Substitutions in an antibody Fv against a probable pectate lyase F

The target is probable pectate lyase F from Ditylenchus dipsaci, possibly a single domain of it: MSGVKDPSDKVLQHNGGGSLTIKDFQADTIGKLYRSCGNCKTQYKRSVTLNNVKLTNVKVAVVGINSNYGDTATIKGLTLVGKKVPICEKYQGTNNNSQEPKALGDGADGKNCIYSTSDVKYQ

The starting heavy chain (HC) and light chain (LC), each numbered sequentially: VH: QVQLVQSEAEVKKPGSSVKVSCKASGGSLKNYGVSWVRQAPGQGLEWMGGINFVINLENYAQKFQGRVTITADKSTSTAYMELSSLRSEDTAVYYCARAVTLSLRHQITYLDYWGQGTLVTVSS VL: DIQMTQSPSSLSASVGDRVTITCRASQSVSIKFNWYQQKPGKAPKLLIYAASTLQSGVPSRFSGSGSGTDFTLTISSLQPEDFATYYCQQSDITTSTFGQGTKVEIK

Here is the predicted structure of the unmutated complex.
């Protein structure tokens, strides 16, 4: 498993609709692992699942999703090494690429951000 | 020179499932991926989903989410696509294709080698 | 999903003609864009990836250009083996969409 090490904001931006699962993956020094496109011209309901993922030195957050489009993020086995960062950030996305999405907070809520404290390990 | 060899044509009844195999020979799928693309008679190409071994990712087009499952066995270099709850409009040739990740950072991918196609006919 | 619209849907041309096929994405895809050729009864064959990079073994008469939303495939001098259907594709690790195809026929 090769690591991603780069000053980039995010490893994956989900530009279409549908579902995406990341399994048995590790990365070092990233902004975000996954972000639903916050201001794409067309917006979609998206789902992302993280399963057995280890991230070192995350700068911003693990995942960012657009709760206003019904996005879900499910965390099943996440190990974070370094500073604590938000696991799942919720946004109000927009379909105007000249506007910025609005942050709505972070944390598990059982609806859009689906995980428990036992799903995340800190090292 | 990788060759992708797919399983044989199938005839299925509505409501059933089909599982198509795609075996790579002359090379490994390690560090690549497999996409599944279908083509109904007289129609264009339609991407269904894929599995990517660079970051151990699987993804599905919204149209097929919930009906399609893509799996792989790395030890045999074989990928599988299973489509459930078949309908007559699922009659198509199903292709597997090797997916190359040119740039993970910029998310650039393309399909460089294609299987021969598997005709799945759904009829009562 | 991101829509890819090809123009024209079909065209007739003679050997030696310069052929241009365009493809428009419903939103910017940067250079995450490919061209494929398909002959009847055969699987598609990759021609161009990353908007302008020619796949190994593809004749130099094929070229691609564009970035963002507007992309062009050009065949500088059409050969008998080039009569086929051509598909554009936007493709990144998270999503992929094909255009509806452009059929190039003998005039």
């Amino acid at each position: 498993m090769s690591g991603v090490k780069d000053p980039s904001d995010k490893v994956l931006q989900h530009n279409g609709g549908g579902s995406l699962t990341i399994k048995d993956f590790q990365a070092d020094t990233i902004g975000k692992l996954y972000r639903s496109c916050g201001n794409c011209k067309t917006q979609y309901k998206r789902s992302v699942t993280l399963n057995n993922v280890k991230l070192t030195n995350v700068k911003v957050a693990v995942v960012g999703i657009n709760s206003n489009y019904g996005d879900t993020a499910t965390i099943k086995g996440l190990t974070l090494v370094g500073k604590k960062v938000p696991i799942c950030e919720k946004y109000q996305g927009t379909n105007n690429n000249s506007q910025e999405p609005k942050a709505l907070g972070d944390g598990a809520d059982g609806k859009n951000c689906i995980y428990s404290t036992s799903d995340v390990k800190y090292q | 020179q990788v060759q992708l060899v797919q399983s044989e044509a199938e005839v299925k009844k509505p409501g059933s499932s089909v599982k198509v195999s795609c075996k790579a020979s002359g090379g490994s799928l390690k560090n690549y991926g497999v996409s599944w693309v279908r083509q109904a008679p007289g129609q264009g190409l339609e991407w269904m989903g894929g599995i990517n071994f660079v970051i151990n990712l699987e993804n599905y087009a919204q149209k097929f989410q919930g009906r399609v499952t893509i799996t792989a066995d790395k030890s045999t270099s074989t990928a599988y696509m299973e489509l459930s709850s078949l309908r007559s409009e699922d009659t198509a040739v199903y292709y597997c294709a090797r997916a190359v990740t040119l740039s993970l950072r910029h998310q650039i991918t393309y399909l460089d080698y294609w299987g021969q196609g598997t005709l799945v006919t759904v009829s009562s | 999903d991101i829509q890819m619209t090809q123009s024209p849907s079909s065209l007739s041309a003679s050997v030696g003609d310069r052929v241009t096929i365009t493809c428009r994405a419903s939103q910017s895809v940067s250079i995450k864009f490919n061209w494929y050729q398909q002959k009847p009864g055969k699987a598609p064959k990759l021609l161009i990836y990353a908007a302008s990079t020619l796949q190994s073994g593809v004749p130099s008469r094929f070229s691609g250009s564009g970035s963002g939303t507007d992309f062009t495939l050009t065949i500088s001098s059409l050969q008998p083996e080039d009569f086929a259907t051509y598909y554009c594709q936007q493709s990144d690790i998270t999503t992929s969409t094909f255009g509806q195809g452009t059929k190039v026929e003998i005039k």

All structures and outcomes here are computed predictions, not laboratory measurements.

Q: What does HC L57E/Q107S do to the starting design?

A: The variant ranks far lower. In the parent sequence, Leu57 in CDR-H2 rests against target Leu12 and Leu20, while Gln107 in CDR-H3 touches target Leu12 and hydrogen-bonds to the Gln13 backbone. The variant has no reliable modelled pose. A charge facing leucines is probably costly, and serine may be too short to replace glutamine, but the effects cannot be separated.

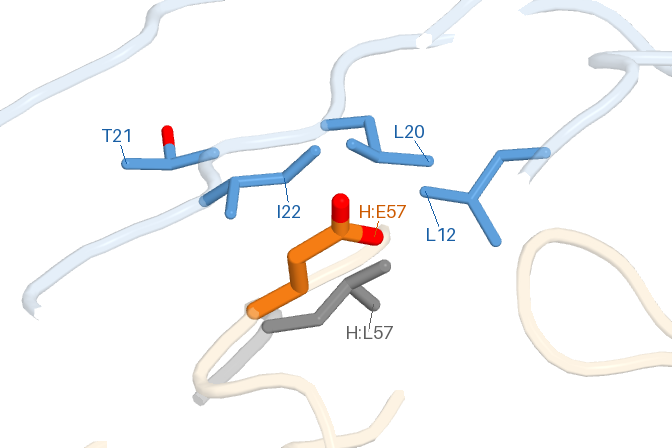
HC L57E, laid onto the parent's pose near target Leu12 and Leu20, with the old side chain gray, the new one orange and target residues blue. Here and below, any dashes link polar atoms that lie close in one sampled model; the text follows the consensus of the predictions, so the two can differ.

Q: How does HC L57Y with LC T94S fare?

A: It is predicted to bind much worse. The parent's Thr94, in CDR-L3, fits against target Leu12, His14 and Leu20 and hydrogen-bonds to the Gln13 backbone, so both substitutions face the same leucines. Serine gives up a methyl group and tyrosine adds a bulky ring. Either could spoil the fit, and no dependable pose shows which.

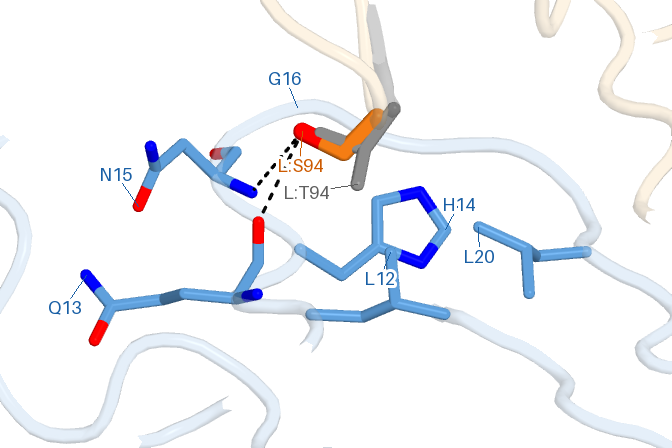
LC T94S beside target Leu12, His14 and Leu20.

Q: What about LC T94F alone?

A: This ranks far below the parent sequence, and the model cannot place it with confidence. Here the loss belongs to position 94. Although phenylalanine generally suits leucine neighbors, this site seems to need the compact, branched shape of threonine, and perhaps its hydroxyl.

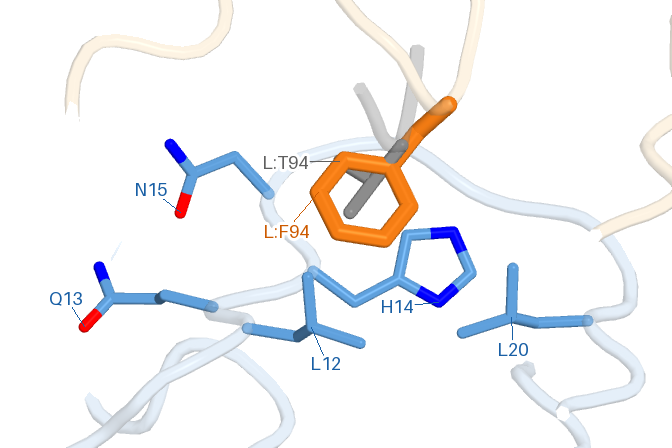
LC T94F near target Leu12, His14 and Leu20.

Q: Where does HC N56H/L104F rank?

A: It ranks lower. Asn56 in CDR-H2 pairs backbone to backbone with target Lys23 and also hydrogen-bonds to the main chain of Lys23 and Asp24. Leu104 in CDR-H3 leans on target Val4. Larger rings might disturb either site, but the variant's pose is too uncertain to tell.

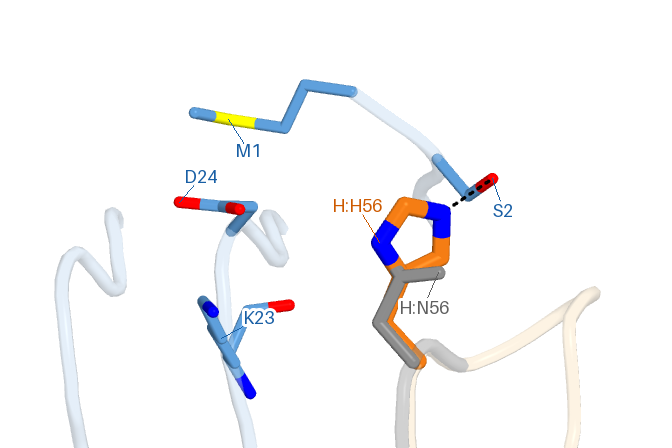
HC N56H near target Lys23 and Asp24.

Q: And if HC N56H is paired with LC D92N?

A: Predicted binding is much worse, and no convincing pose emerges. The parent's Asp92, in CDR-L3, hydrogen-bonds to target Asn15, and asparagine keeps its size while removing its charge. The shared histidine is a suspect in this variant and the previous one, though neither isolates it.

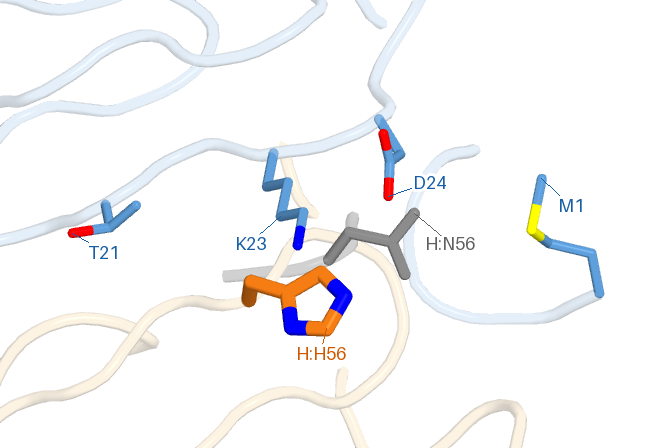
HC N56H with target Thr21, Lys23 and Asp24.

Q: What is the effect of HC Q107E?

A: The variant is predicted to bind worse, with no settled pose. Glutamate has nearly the shape of glutamine but cannot donate a side-chain hydrogen bond. That may cost the link to the target Gln13 backbone, while also putting a charge beside target Leu12.

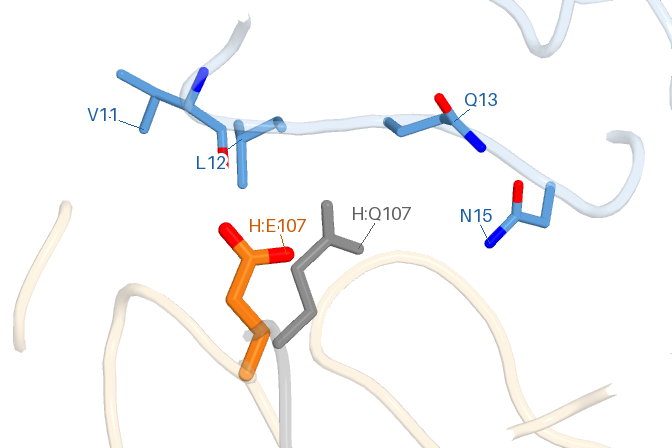
HC Q107E beside target Leu12 and Gln13.

Q: What follows from HC N59A?

A: It ranks higher and becomes the parent sequence. Asn59 in CDR-H2 lay against target Leu20, whereas alanine only grazes Ser19 and Leu20. Elsewhere, HC Gln65 gains a hydrogen bond to target Ser47, and HC Glu58 stops packing against target Thr21. One plausible reading is that a polar amide was a poor neighbor for leucine, and a methyl group lets the surfaces settle more easily.

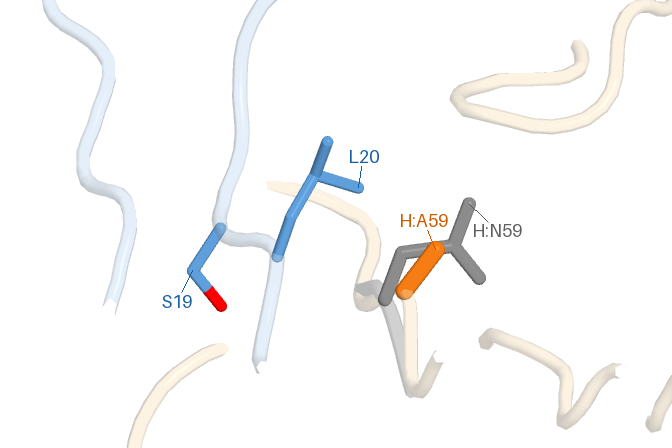
HC N59A next to target Ser19 and Leu20.

Q: How does HC Y32H with LC I31S compare?

A: This variant is predicted to bind better, and both substitutions are carried forward. Neither position, in CDR-H1 and CDR-L1 respectively, holds a steady contact with the target before or after. HC Leu104 picks up packing against target Val4, as seen in the starting design. Any benefit is probably indirect and cannot be assigned to one substitution.

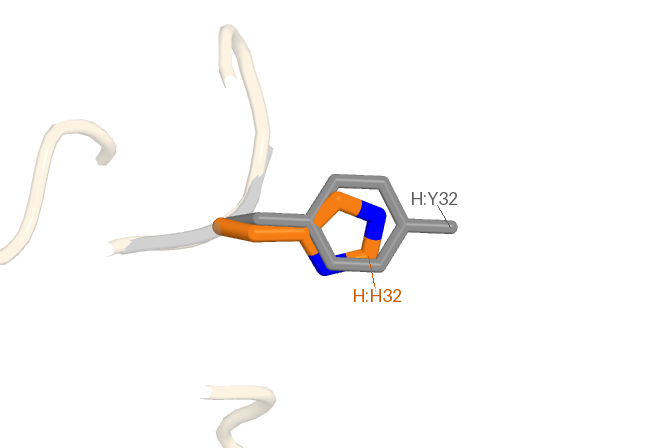
HC Y32H, with no target residue close enough to draw.

Q: What happens with HC N52F and LC K32R?

A: The pair ranks higher and joins the parent sequence. Position 52 in CDR-H2 makes no lasting target contact, and arginine in CDR-L1 only brushes target Asn15, as lysine did. HC Gln107, however, shifts its hydrogen bond from the backbone of target Val11 to that of Gln13, and packs against Gln13 too. LC Asp92 regains its bond to target Asn15, while LC Ile93 loses contact with target Leu12. The pair may help by adjusting neighboring loops.

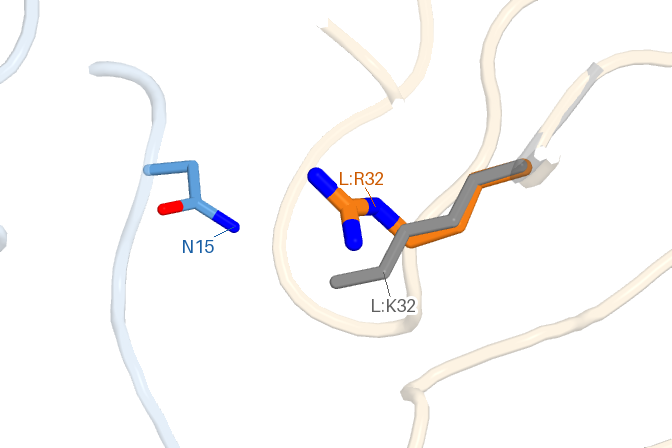
LC K32R near target Asn15.

Q: What do HC F53L and LC D92Y do together?

A: They are predicted to bind far worse. The backbone of Phe53 in CDR-H2 hydrogen-bonded to target Ser2, and with leucine that bond disappears. Tyr92 keeps a hydrogen bond to target Asn15 and adds packing against it. Hydrogen bonds also form from HC Gln65 to target Ser47 and from LC Thr94 to the target Gln13 backbone, but HC Gln107 no longer packs against Leu12 and Gln13. The losses seem to outweigh the gains, and either substitution could be responsible.

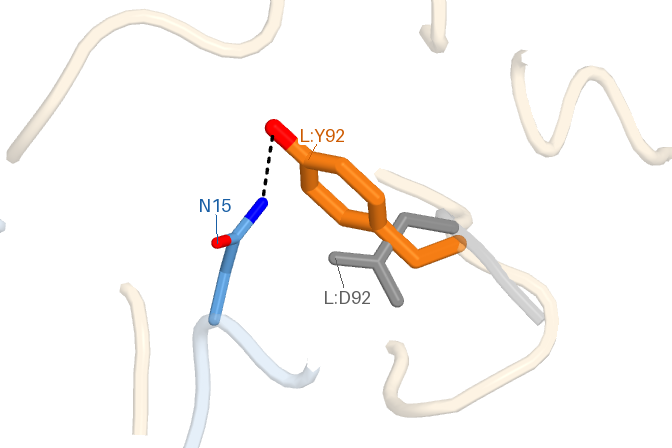
LC D92Y beside target Asn15.

Q: What comes of HC K30R/H106Q?

A: It ranks about level with the parent sequence and is not kept. Neither position 30 in CDR-H1 nor position 106 in CDR-H3 engages the target steadily, with the old side chains or the new.

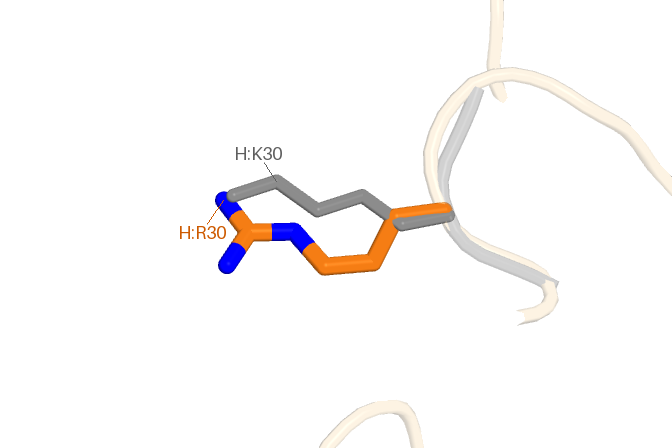
HC K30R, with no target residue within drawing range.

Q: How about HC H106Q with LC F33L?

A: Predicted binding is essentially unchanged, so the parent sequence stays. Like HC position 106, LC position 33 in CDR-L1 has no persistent target contact, and the smaller hydrophobic side chain appears to be tolerated.

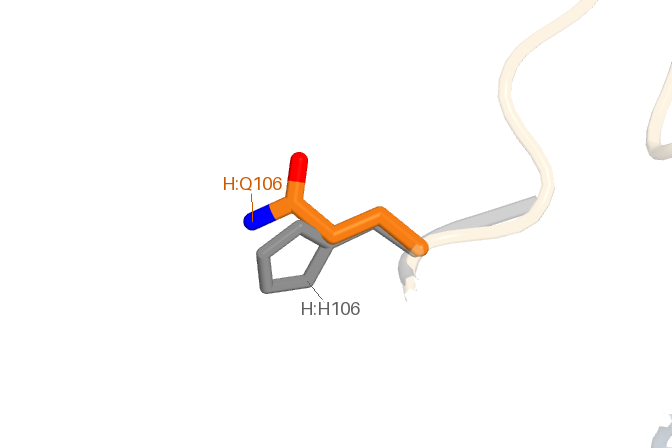
HC H106Q, with no target residue near enough to show.

Q: How does HC N56S with LC D92N turn out?

A: It ranks much lower. Ser56 retains the hydrogen bonds to target Lys23 but loses the one to the Asp24 backbone, and Asn92 makes only glancing contact with target Asn15. HC Leu57 and Gln107 both come away from target Leu12, and Gln107 loses its bond to the Gln13 backbone. These modest substitutions appear to loosen the hydrophobic center from its edges, though their shares are unknown.

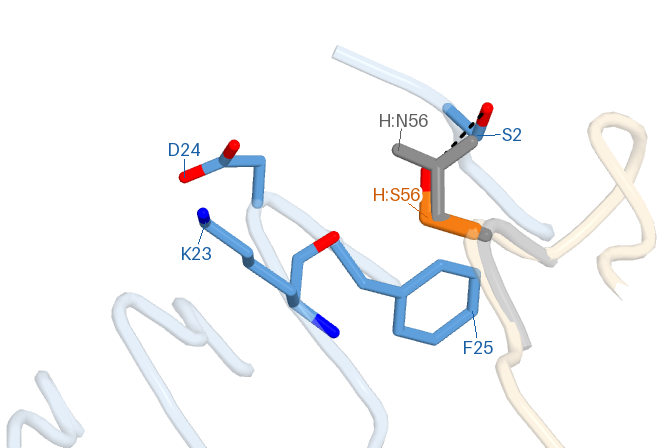
HC N56S near target Lys23, Asp24 and Phe25.

Q: What is the outcome of HC L57F/E58P?

A: The variant is predicted to bind far worse and has no trustworthy pose. In the parent sequence, Glu58 pairs its backbone with that of target Thr21. Proline lacks a backbone NH and restricts the chain, so it could break this strand-like pairing. Phenylalanine may also fit target Leu12 and Leu20 less well than Leu57 does.

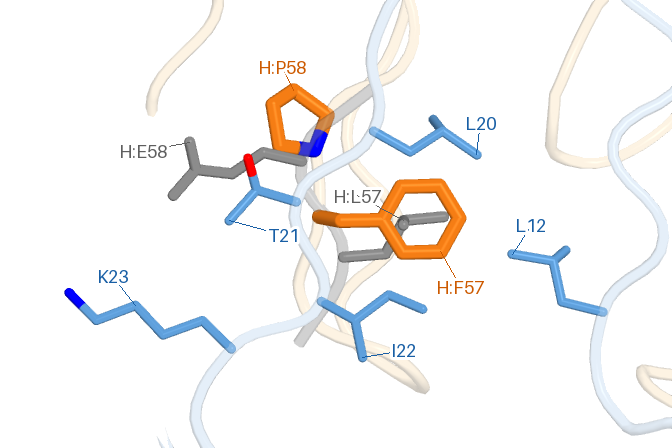
HC L57F/E58P alongside target Leu12, Leu20 and Thr21.

Q: Where do LC Q27I/T94Y leave the design?

A: It ranks far lower. Position 27 in CDR-L1 trades contact with target Cys40 for Thr42, and Tyr94 loses threonine's hold on target His14 and Leu20. LC Ile2 now meets target Gly16 in place of LC Thr95, and HC Gln65 leaves target Gly18. This agrees with the earlier hint that a ring does not fit at 94, although Ile27 may contribute.

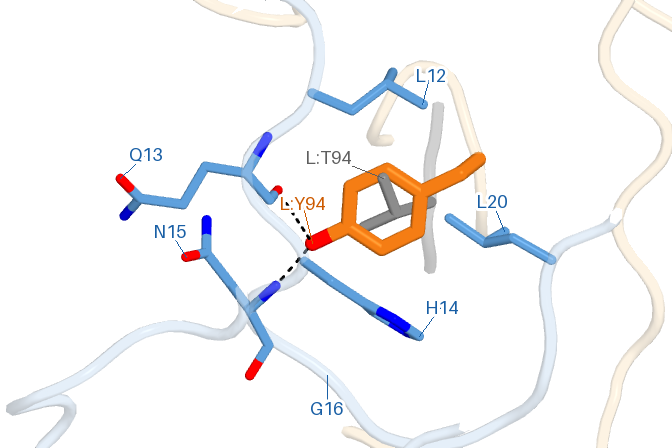
LC T94Y near target Leu12, His14 and Leu20.

Q: What does HC H106Q do by itself?

A: The ranking hardly moves, and the substitution is not kept. Neither histidine nor glutamine makes stable contact with the target, consistent with the level results when it was paired.

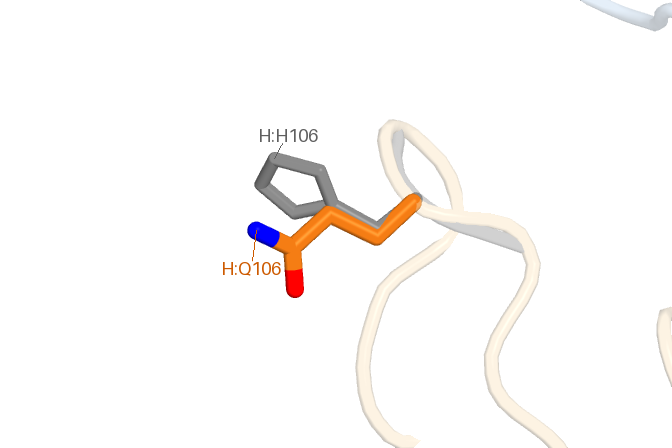
HC H106Q, with no target residue in range.

The best design carries HC Y32H/N52F/N59A and LC I31S/K32R. It ranks far higher than the starting design, and its predicted interface is confident.

Its sequence is: VH: QVQLVQSEAEVKKPGSSVKVSCKASGGSLKNHGVSWVRQAPGQGLEWMGGIFFVINLEAYAQKFQGRVTITADKSTSTAYMELSSLRSEDTAVYYCARAVTLSLRHQITYLDYWGQGTLVTVSS VL: DIQMTQSPSSLSASVGDRVTITCRASQSVSSRFNWYQQKPGKAPKLLIYAASTLQSGVPSRFSGSGSGTDFTLTISSLQPEDFATYYCQQSDITTSTFGQGTKVEIK

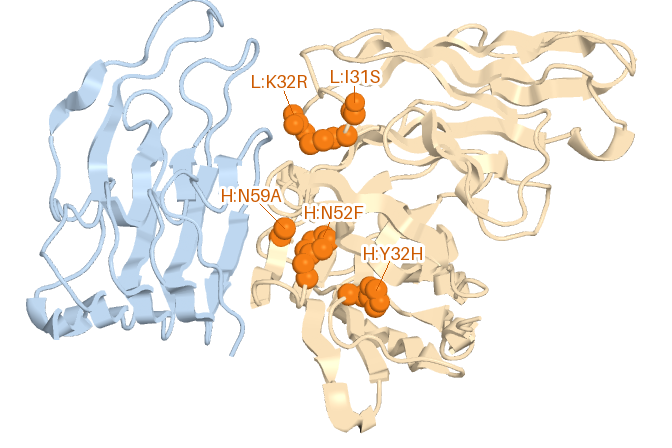
The whole final complex, with the target pale blue, the binder pale orange and side chains that differ from the start as orange spheres.

Against this target, the predictions favor a binder that covers Leu12, Leu20 and Phe25 with aliphatic side chains, as HC Ile55 and Leu57 do, and places a compact threonine at LC 94 against target His14 and Leu20. Alongside, the backbones of HC Asn56, Glu58 and Tyr60 pair with target Lys23, Thr21 and Ser19, and alanine is preferred to asparagine at HC 59.

The favored polar contacts come from a neutral amide at HC 107 reaching the target Gln13 backbone, HC Asn56 reaching the target Asp24 backbone, and LC Asp92 meeting target Asn15. HC Arg105 also forms salt bridges with target Asp6 and Asp9, though it was never varied.

The predictions argue against an aromatic ring at LC 94 and glutamate at HC 107. Less certainly, since these came only in pairs, they disfavor charge or rings at HC 57, proline at HC 58, and replacing HC Asn56 or LC Asp92. The modelled gains came from keeping the central contacts and changing residues that touch the target lightly or not at all.